# Side chains at a nanobody interface with a DUF5329 protein

The target is a DUF5329 domain-containing protein from Pseudomonadota.

Target sequence: MRKPGRILLLLAACAAGPACAQSSTPAPAAREIEALIAALGRSNCEFQRNGRWHGAAEAQAHLRRKYEWLRRRDLAGSAEQFIERAGSRSSTTGQPYRVRCPGQPETGSAQWLRARLAESRHPAR

Starting nanobody, numbered sequentially along the chain: QLQLVESGGGLVQAGGSMRLSCAASRNIDGYLMGWHRQAPGKQRELVAKIFFSETEYADSVKGRFTISRDNTKNTVYLQMNSLKVEDTAVYYCAAKSMLSGRLYWGQGTQVTVSS

This is the structural model for those sequences.
Amino acid sequence: MRKPGRILLLLAACAAGPACAQSSTPAPAAREIEALIAALGRSNCEFQRNGRWHGAAEAQAHLRRKYEWLRRRDLAGSAEQFIERAGSRSSTTGQPYRVRCPGQPETGSAQWLRARLAESRHPAR
Amino acid sequence: QLQLVESGGGLVQAGGSMRLSCAASRNIDGYLMGWHRQAPGKQRELVAKIFFSETEYADSVKGRFTISRDNTKNTVYLQMNSLKVEDTAVYYCAAKSMLSGRLYWGQGTQVTVSS
């Protein structure tokens, strides 16, 4: 009788990445931050930095670059901390970022991102 | 240790253009990069600064100067157009670490605008 058990060597679930590939941001926070960056990019809103308005794709690239810089240094933190550190105000002027979306009044970027965070945590039924 | 080396200065006629470069010894993503200038007998003053894609300019240079960066070369540029005699100064590259707050300076490059 032959043994059936050659199952599946492929098994060794590759869940663990390389030793140096561990997330510097806790997994739930990383997912939430990625969702914020994605929501910004698909929003069709405009984002103001230092008095100039930028389209969603350019704003997304800017926010993602800041996230990558913080994450490599284990400084991104929770989603709330990330919003404060990267999404709230200009490092060059200290002025708050602004957002304007079609059909909505202008608001602060931090306030807009916090609303997106709440939606990601509490999806509509 | 961050080292900054400026280049591109020299003599230029009023109304002319010039581009300054500041080469950094390592990646500049975490640094607020800037250009300052010091005219003879005057205090050093901010000209322009950049953090990622965010920029700010001194009022005296808005519309004439453009700061930019090339991350693949760890280099910051100052494009100076419509130069005036009043722009004559030693131009310094500066970097402020946004993690530690430490400030680094280049050696400076002379810009002379002749009428």

All structures and outcomes here are predictions from evaluating computer-built interfaces, and none is measured.

## Candidate 1

Problem. The starting nanobody is the first template, the design to beat. It has no reliable docked position, so the contacts of its CDR2 residue F52 are unknown. What does F52L do?

Solution. The modelled interface improves greatly, and this candidate becomes the template. L52 rests against K66 and W69 on a target helix. Leucine probably fits between the lysine's hydrocarbon stem and the tryptophan more easily than a rigid phenyl ring does.

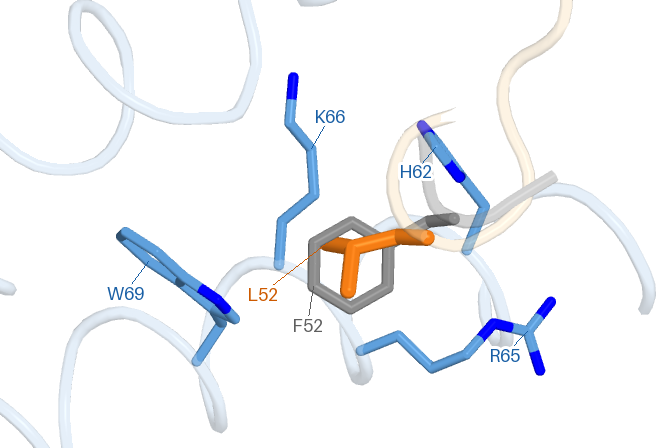
F52L near target H62, R65, K66 and W69, with the old side chain gray, the new one orange and target residues blue. Each close-up shows one of several predicted models, with close polar atoms joined by dashes; the text goes by what most predictions agree on, which may be fewer bonds.

## Candidate 2

Problem. In CDR2, I50 grazes target T92, S53 hydrogen-bonds to target H62 and R65, and E56 lies against target T93. How do I50L, S53G and E56L fare together?

Solution. The candidate ranks better, and all three mutations carry forward. L50 and L56 keep their predecessors' contacts, while G53 only brushes target R49 and R65. Binder E54 gains a hydrogen bond to target H62. Glycine may let the loop settle around E54, though no mutation can be credited individually.

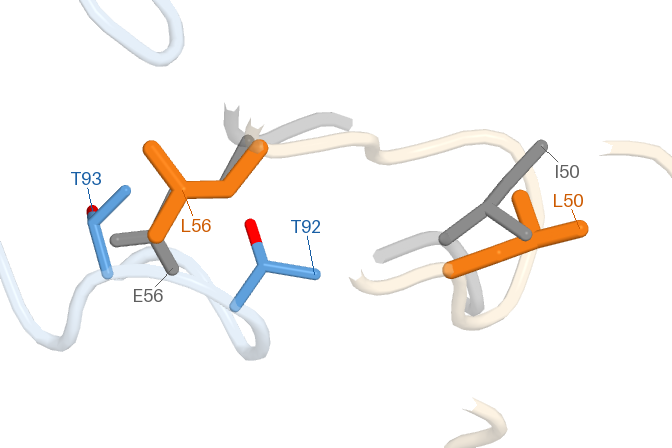
E56L and I50L beside target T92 and T93.

## Candidate 3

Problem. In CDR2, F51 packs against target W69 and S91. Nearby E54 contacts target R49 and hydrogen-bonds to target H62, S90, Y97 and the S91 backbone. What follows from F51D with E54S?

Solution. The modelled interface deteriorates sharply, and the pose shifts. D51 hydrogen-bonds to target S91 but leaves W69, and S54 merely skims target R65. Binder D29 also loses its salt bridge to target R72. Removing the ring and shortening a well-connected glutamate could each be costly.

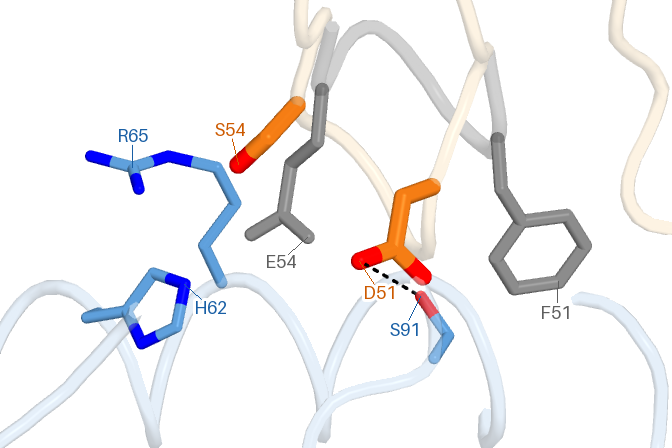
E54S and F51D near target H62, R65 and S91, with the old binder laid onto the new pose.

## Candidate 4

Problem. L32 in CDR1 contacts target T92, binder F51 meets target W69 and S91, and T55 in CDR2 makes a backbone hydrogen bond to target N50. How does a candidate with L32F, F51T and T55I rank?

Solution. It ranks far worse, and the template stays. No dependable pose emerges, so contacts cannot explain the result. Losing the ring at 51 is one plausible cause, and added bulk at 32 or 55 is another.

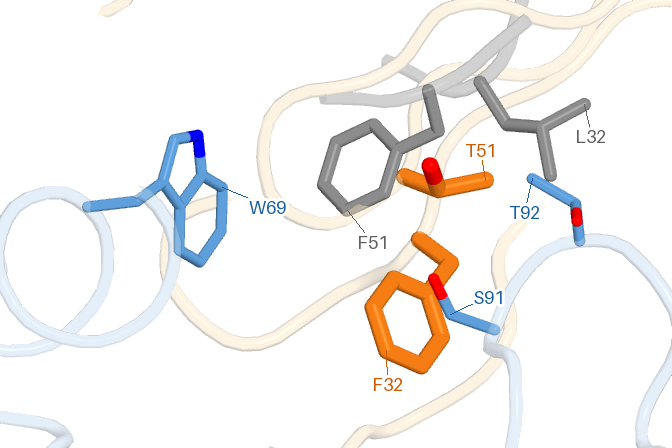
F51T and L32F with target W69, S91 and T92.

## Candidate 5

Problem. Binder L52 lies against target R65, K66 and W69, with a backbone hydrogen bond to R65. Binder L56 touches target T93. What happens with L52F and L56Q?

Solution. The modelled interface deteriorates greatly. Both new side chains keep the same packing partners, but the backbone bond from 52 moves to target H62. Despite some gains elsewhere, binder F51, L32 and D29 lose interactions with target W69, T92 and R73, respectively. The larger ring may displace its neighbours, although Q56 could contribute.

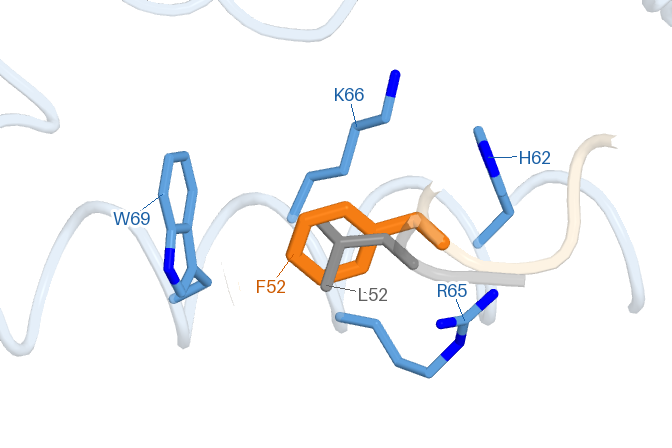
L52F among target H62, R65, K66 and W69.

## Candidate 6

Problem. Binder F51 and L52 share target W69, with F51 also reaching target S91 and L52 reaching target R65 and K66. What is the effect of F51N plus L52V?

Solution. The candidate ranks far worse and cannot be placed on the target with confidence. Asparagine is small and polar, and valine is shorter than leucine, so the pair probably covers the tryptophan poorly.

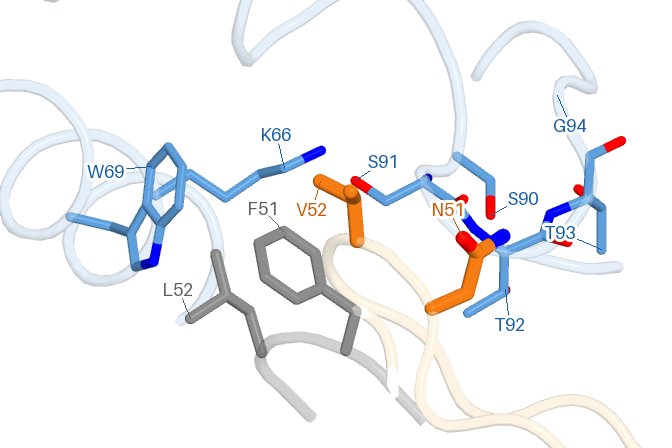
L52V and F51N laid onto the earlier design's pose, near target K66, W69 and S90 through G94.

## Candidate 7

Problem. Binder L50 makes only glancing contact with target T92. How does the polar mutation L50Q compare?

Solution. The modelled interface is essentially unchanged, and the template keeps L50. Q50 touches target T92 just as lightly. With so little contact, this position probably has no need of a hydrophobic side chain.

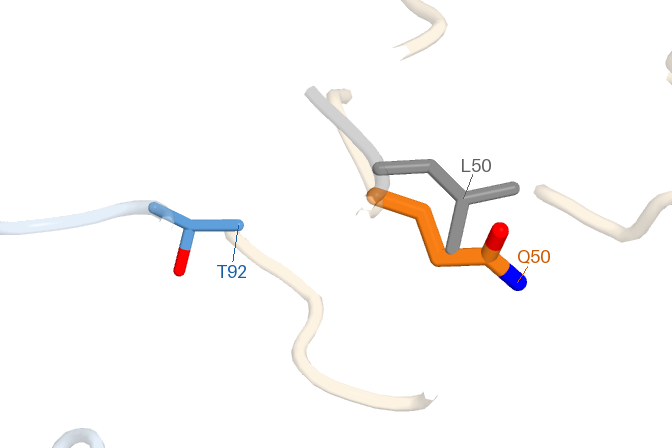
L50Q next to target T92.

## Candidate 8

Problem. The ring of binder F51 sits against target W69 and S91. What does F51E do alone?

Solution. It ranks far worse, with no trustworthy pose. This single mutation shows that position 51 matters in its own right. Glutamate offers no flat, nonpolar face to the tryptophan, and partly burying its charge is likely to be costly.

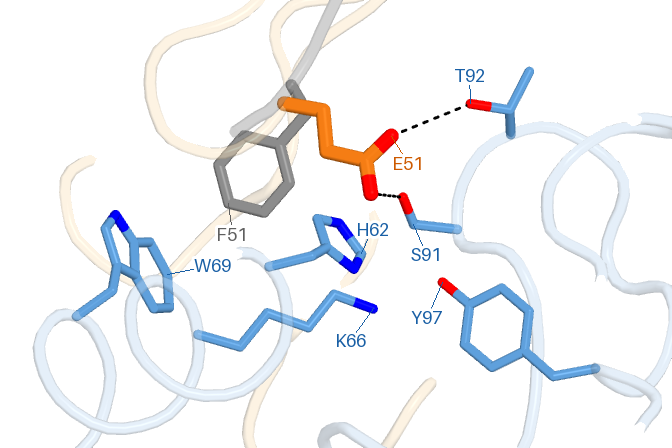
F51E with target H62, K66, W69, S91, T92 and Y97.

## Candidate 9

Problem. Binder F51 contacts target W69 and S91, while binder L52 contacts target R65, K66 and W69. What if F51E comes with L52F?

Solution. The candidate ranks worse than the template, though by less than F51E alone. In a different pose, E51 hydrogen-bonds to target S91, and F52 meets target K66, W69 and L70. The new ring may partly replace the lost one, but the changed pose makes that reading tentative.

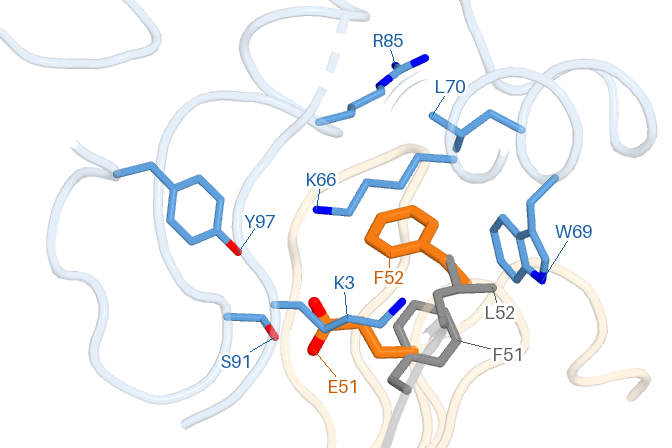
L52F and F51E with target residues including K66, W69, L70 and S91.

## Candidate 10

Problem. D29 in CDR1 forms salt bridges with target R72 and R73 and a backbone hydrogen bond to target W69. How does D29V fare?

Solution. The modelled interface deteriorates markedly. V29 keeps the backbone bond but cannot pair with either arginine. Binder E54 and T55 also lose hydrogen bonds to the target's S91 backbone and N50, respectively. The negative charge appears to anchor CDR1 and may help hold CDR2 in position.

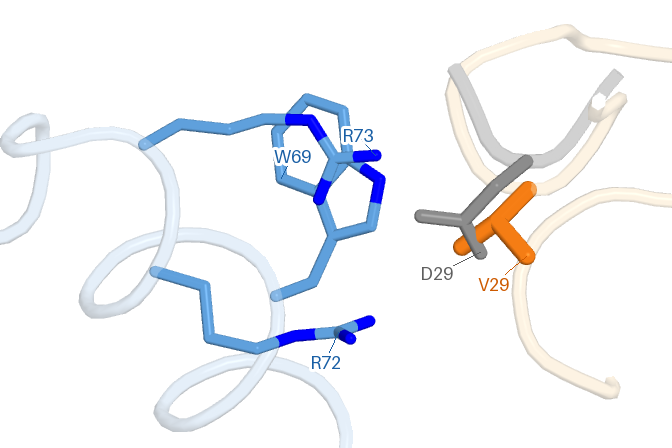
D29V beside target W69, R72 and R73.

## Candidate 11

Problem. Binder L50 brushes target T92, binder L52 lies against target R65, K66 and W69, and L99 in CDR3 also touches W69. What comes of L50A, L52R and L99N?

Solution. This combination ranks far worse and yields no reliable complex. Arginine at 52 would face two positive target residues, and W69 would lose two hydrophobic partners. Either could explain the result, but their effects cannot be separated.

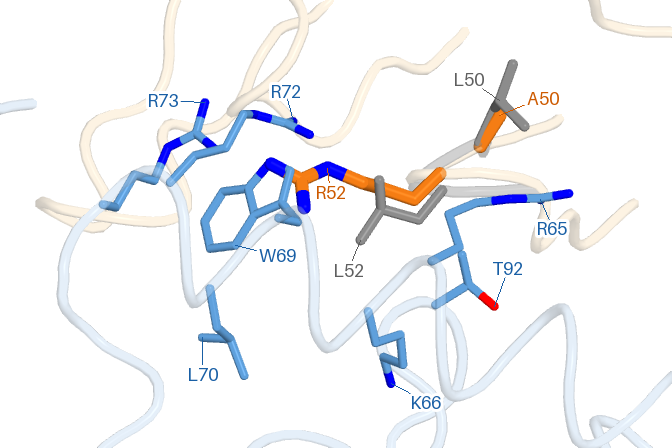
L52R and L50A laid onto the earlier design's pose, near target residues including R65, K66, W69 and T92.

## Candidate 12

Problem. K49 in CDR2 hydrogen-bonds to the backbone of target T92, and binder F51 contacts target W69 and S91. Where does K49Y with F51M rank?

Solution. It ranks far worse, and its placement on the target is uncertain. Methionine is hydrophobic but lacks the ring's shape, while tyrosine may be unable to reproduce lysine's hydrogen bond. Either mutation could be responsible.

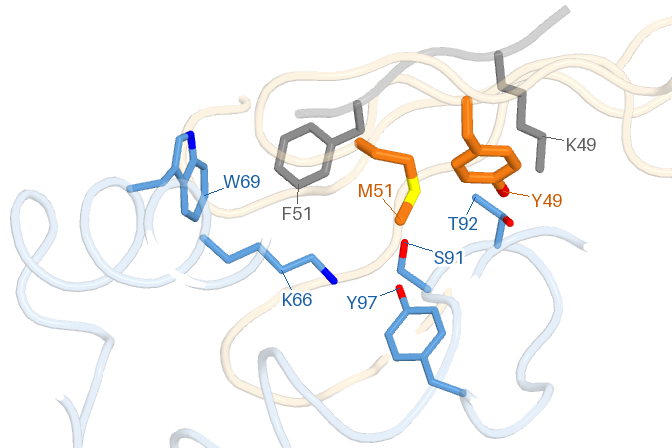
F51M and K49Y with target K66, W69, S91, T92 and Y97.

## Candidate 13

Problem. Binder L52 nestles among target R65, K66 and W69, its backbone bonded to R65. What does L52F do by itself?

Solution. The modelled interface deteriorates. F52 reaches the same three residues, but the pose shifts and the backbone bond disappears. Binder D29 loses its bridge to target R72, and binder L32 and K49 lose their interactions with target T92. In agreement with candidate 1, leucine seems the better size for this site.

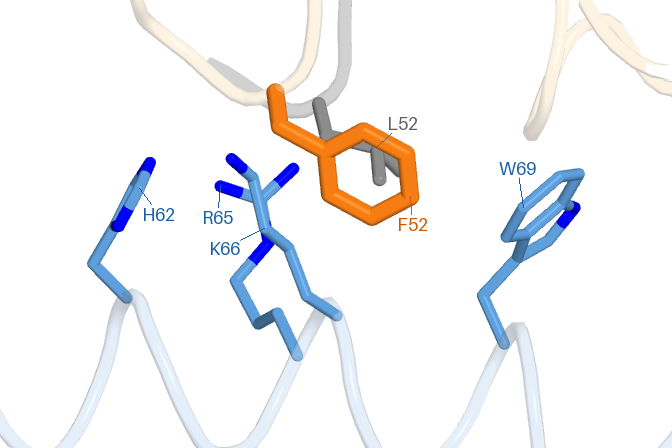
L52F alongside target H62, R65, K66 and W69.

## Candidate 14

Problem. Binder L50 skims target T92, and binder L56 rests on target T93. What results from L50T and L56N?

Solution. The candidate ranks better and becomes the template. T50 and N56 keep the same contacts, and binder K49 now packs against target T92. Small polar side chains may suit this loop of serines and threonines better than leucines do, but the contacts change little and neither mutation is tested alone.

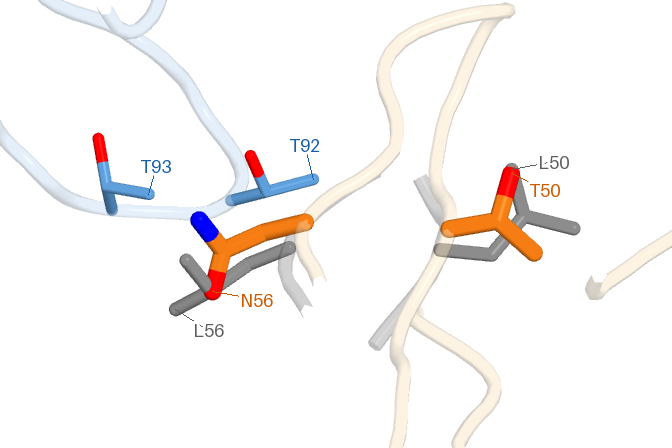
L56N and L50T near target T92 and T93.

## Candidate 15

Problem. In the new template, D29 still pairs with target R72 and R73 and bonds through its backbone to target W69. Binder F51 still meets target W69 and S91. How do D29R and F51S fare?

Solution. They rank far worse, leaving no credible pose. Reversing the charge probably turns attraction to the arginines into repulsion, and serine offers little of the ring's packing surface. Both readings agree with the single mutations at these positions.

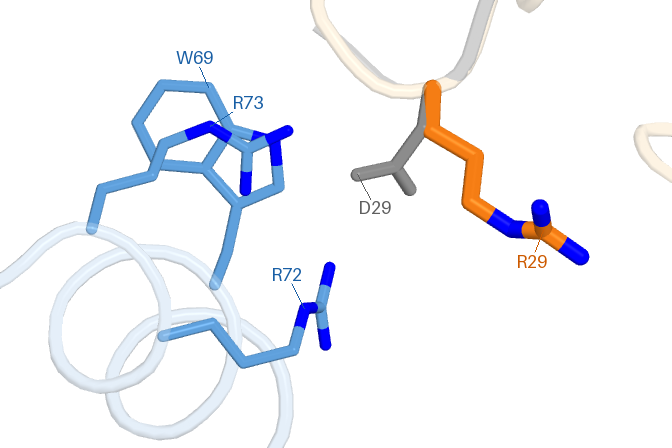
D29R laid onto the earlier design's pose, beside target W69, R72 and R73.

## Candidate 16

Problem. Binder L32 touches target T92, binder L52 contacts target R65, K66 and W69, and binder N56 touches target T93. What do L32I, L52F and N56D do together?

Solution. The modelled interface deteriorates severely, so the template stands. I32 only grazes target S91, F52 loses target R65, and D56 stays on target T93. Binder E54 gains a hydrogen bond to target N50 but loses its packing on target R49 and H62 and its bond to the S91 backbone. L52F probably explains part of the decline, with the other mutations adding to it.

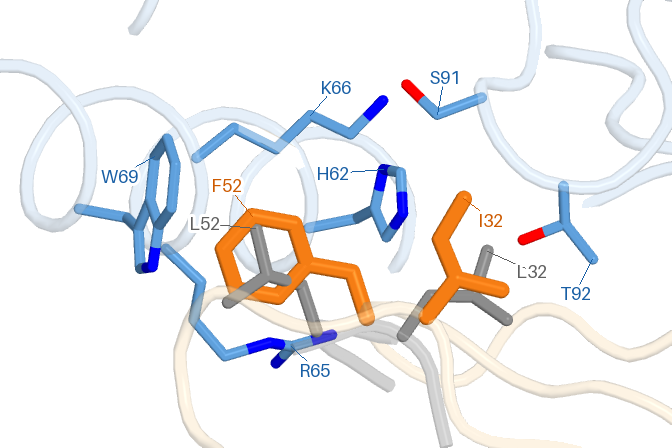
L52F and L32I with target H62, R65, K66, W69, S91 and T92.

## What this target wants from a binder

The best design overall is candidate 14, which differs from the start by I50T, F52L, S53G and E56N. It ranks far better than the start, and its interface is predicted with moderate confidence.

Final sequence: QLQLVESGGGLVQAGGSMRLSCAASRNIDGYLMGWHRQAPGKQRELVAKTFLGETNYADSVKGRFTISRDNTKNTVYLQMNSLKVEDTAVYYCAAKSMLSGRLYWGQGTQVTVSS

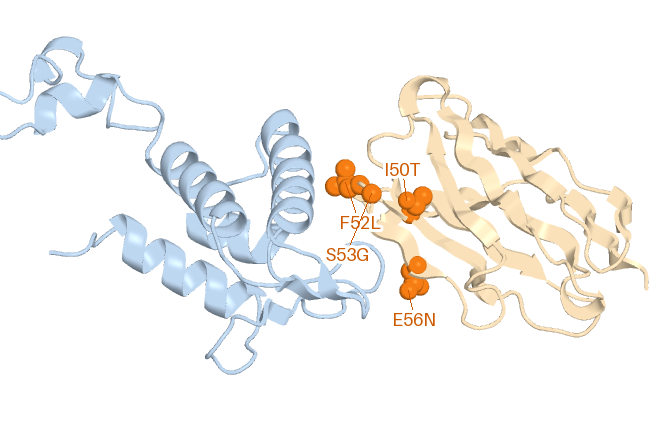
The final complex, with the target pale blue, the binder pale orange and side chains that differ from the start as orange spheres.

The predictions favor hydrophobic cover for target W69, supplied by binder F51, L52, M98 and L99. Single mutations support phenylalanine at 51 and leucine at 52, while the case for M98 and L99 rests mainly on contacts.

They also favor two acidic binder residues. D29 pairs with target R72 and R73. E54, never changed alone, forms a salt bridge with target K66 and hydrogen-bonds to target H62, S90, T92, Y97 and the S91 backbone. Binder L32 and K49 hold target T92, and the backbone of binder T55 bonds to target N50. Glycine at 53 and small polar residues at 50 and 56 are favored in the combinations tried, with 50 appearing tolerant.

The predictions argue against removing or reversing the charge at binder position 29, giving up the ring at 51, or placing phenylalanine at 52. Valine and arginine at 52 also fare poorly, though both are seen only alongside other mutations.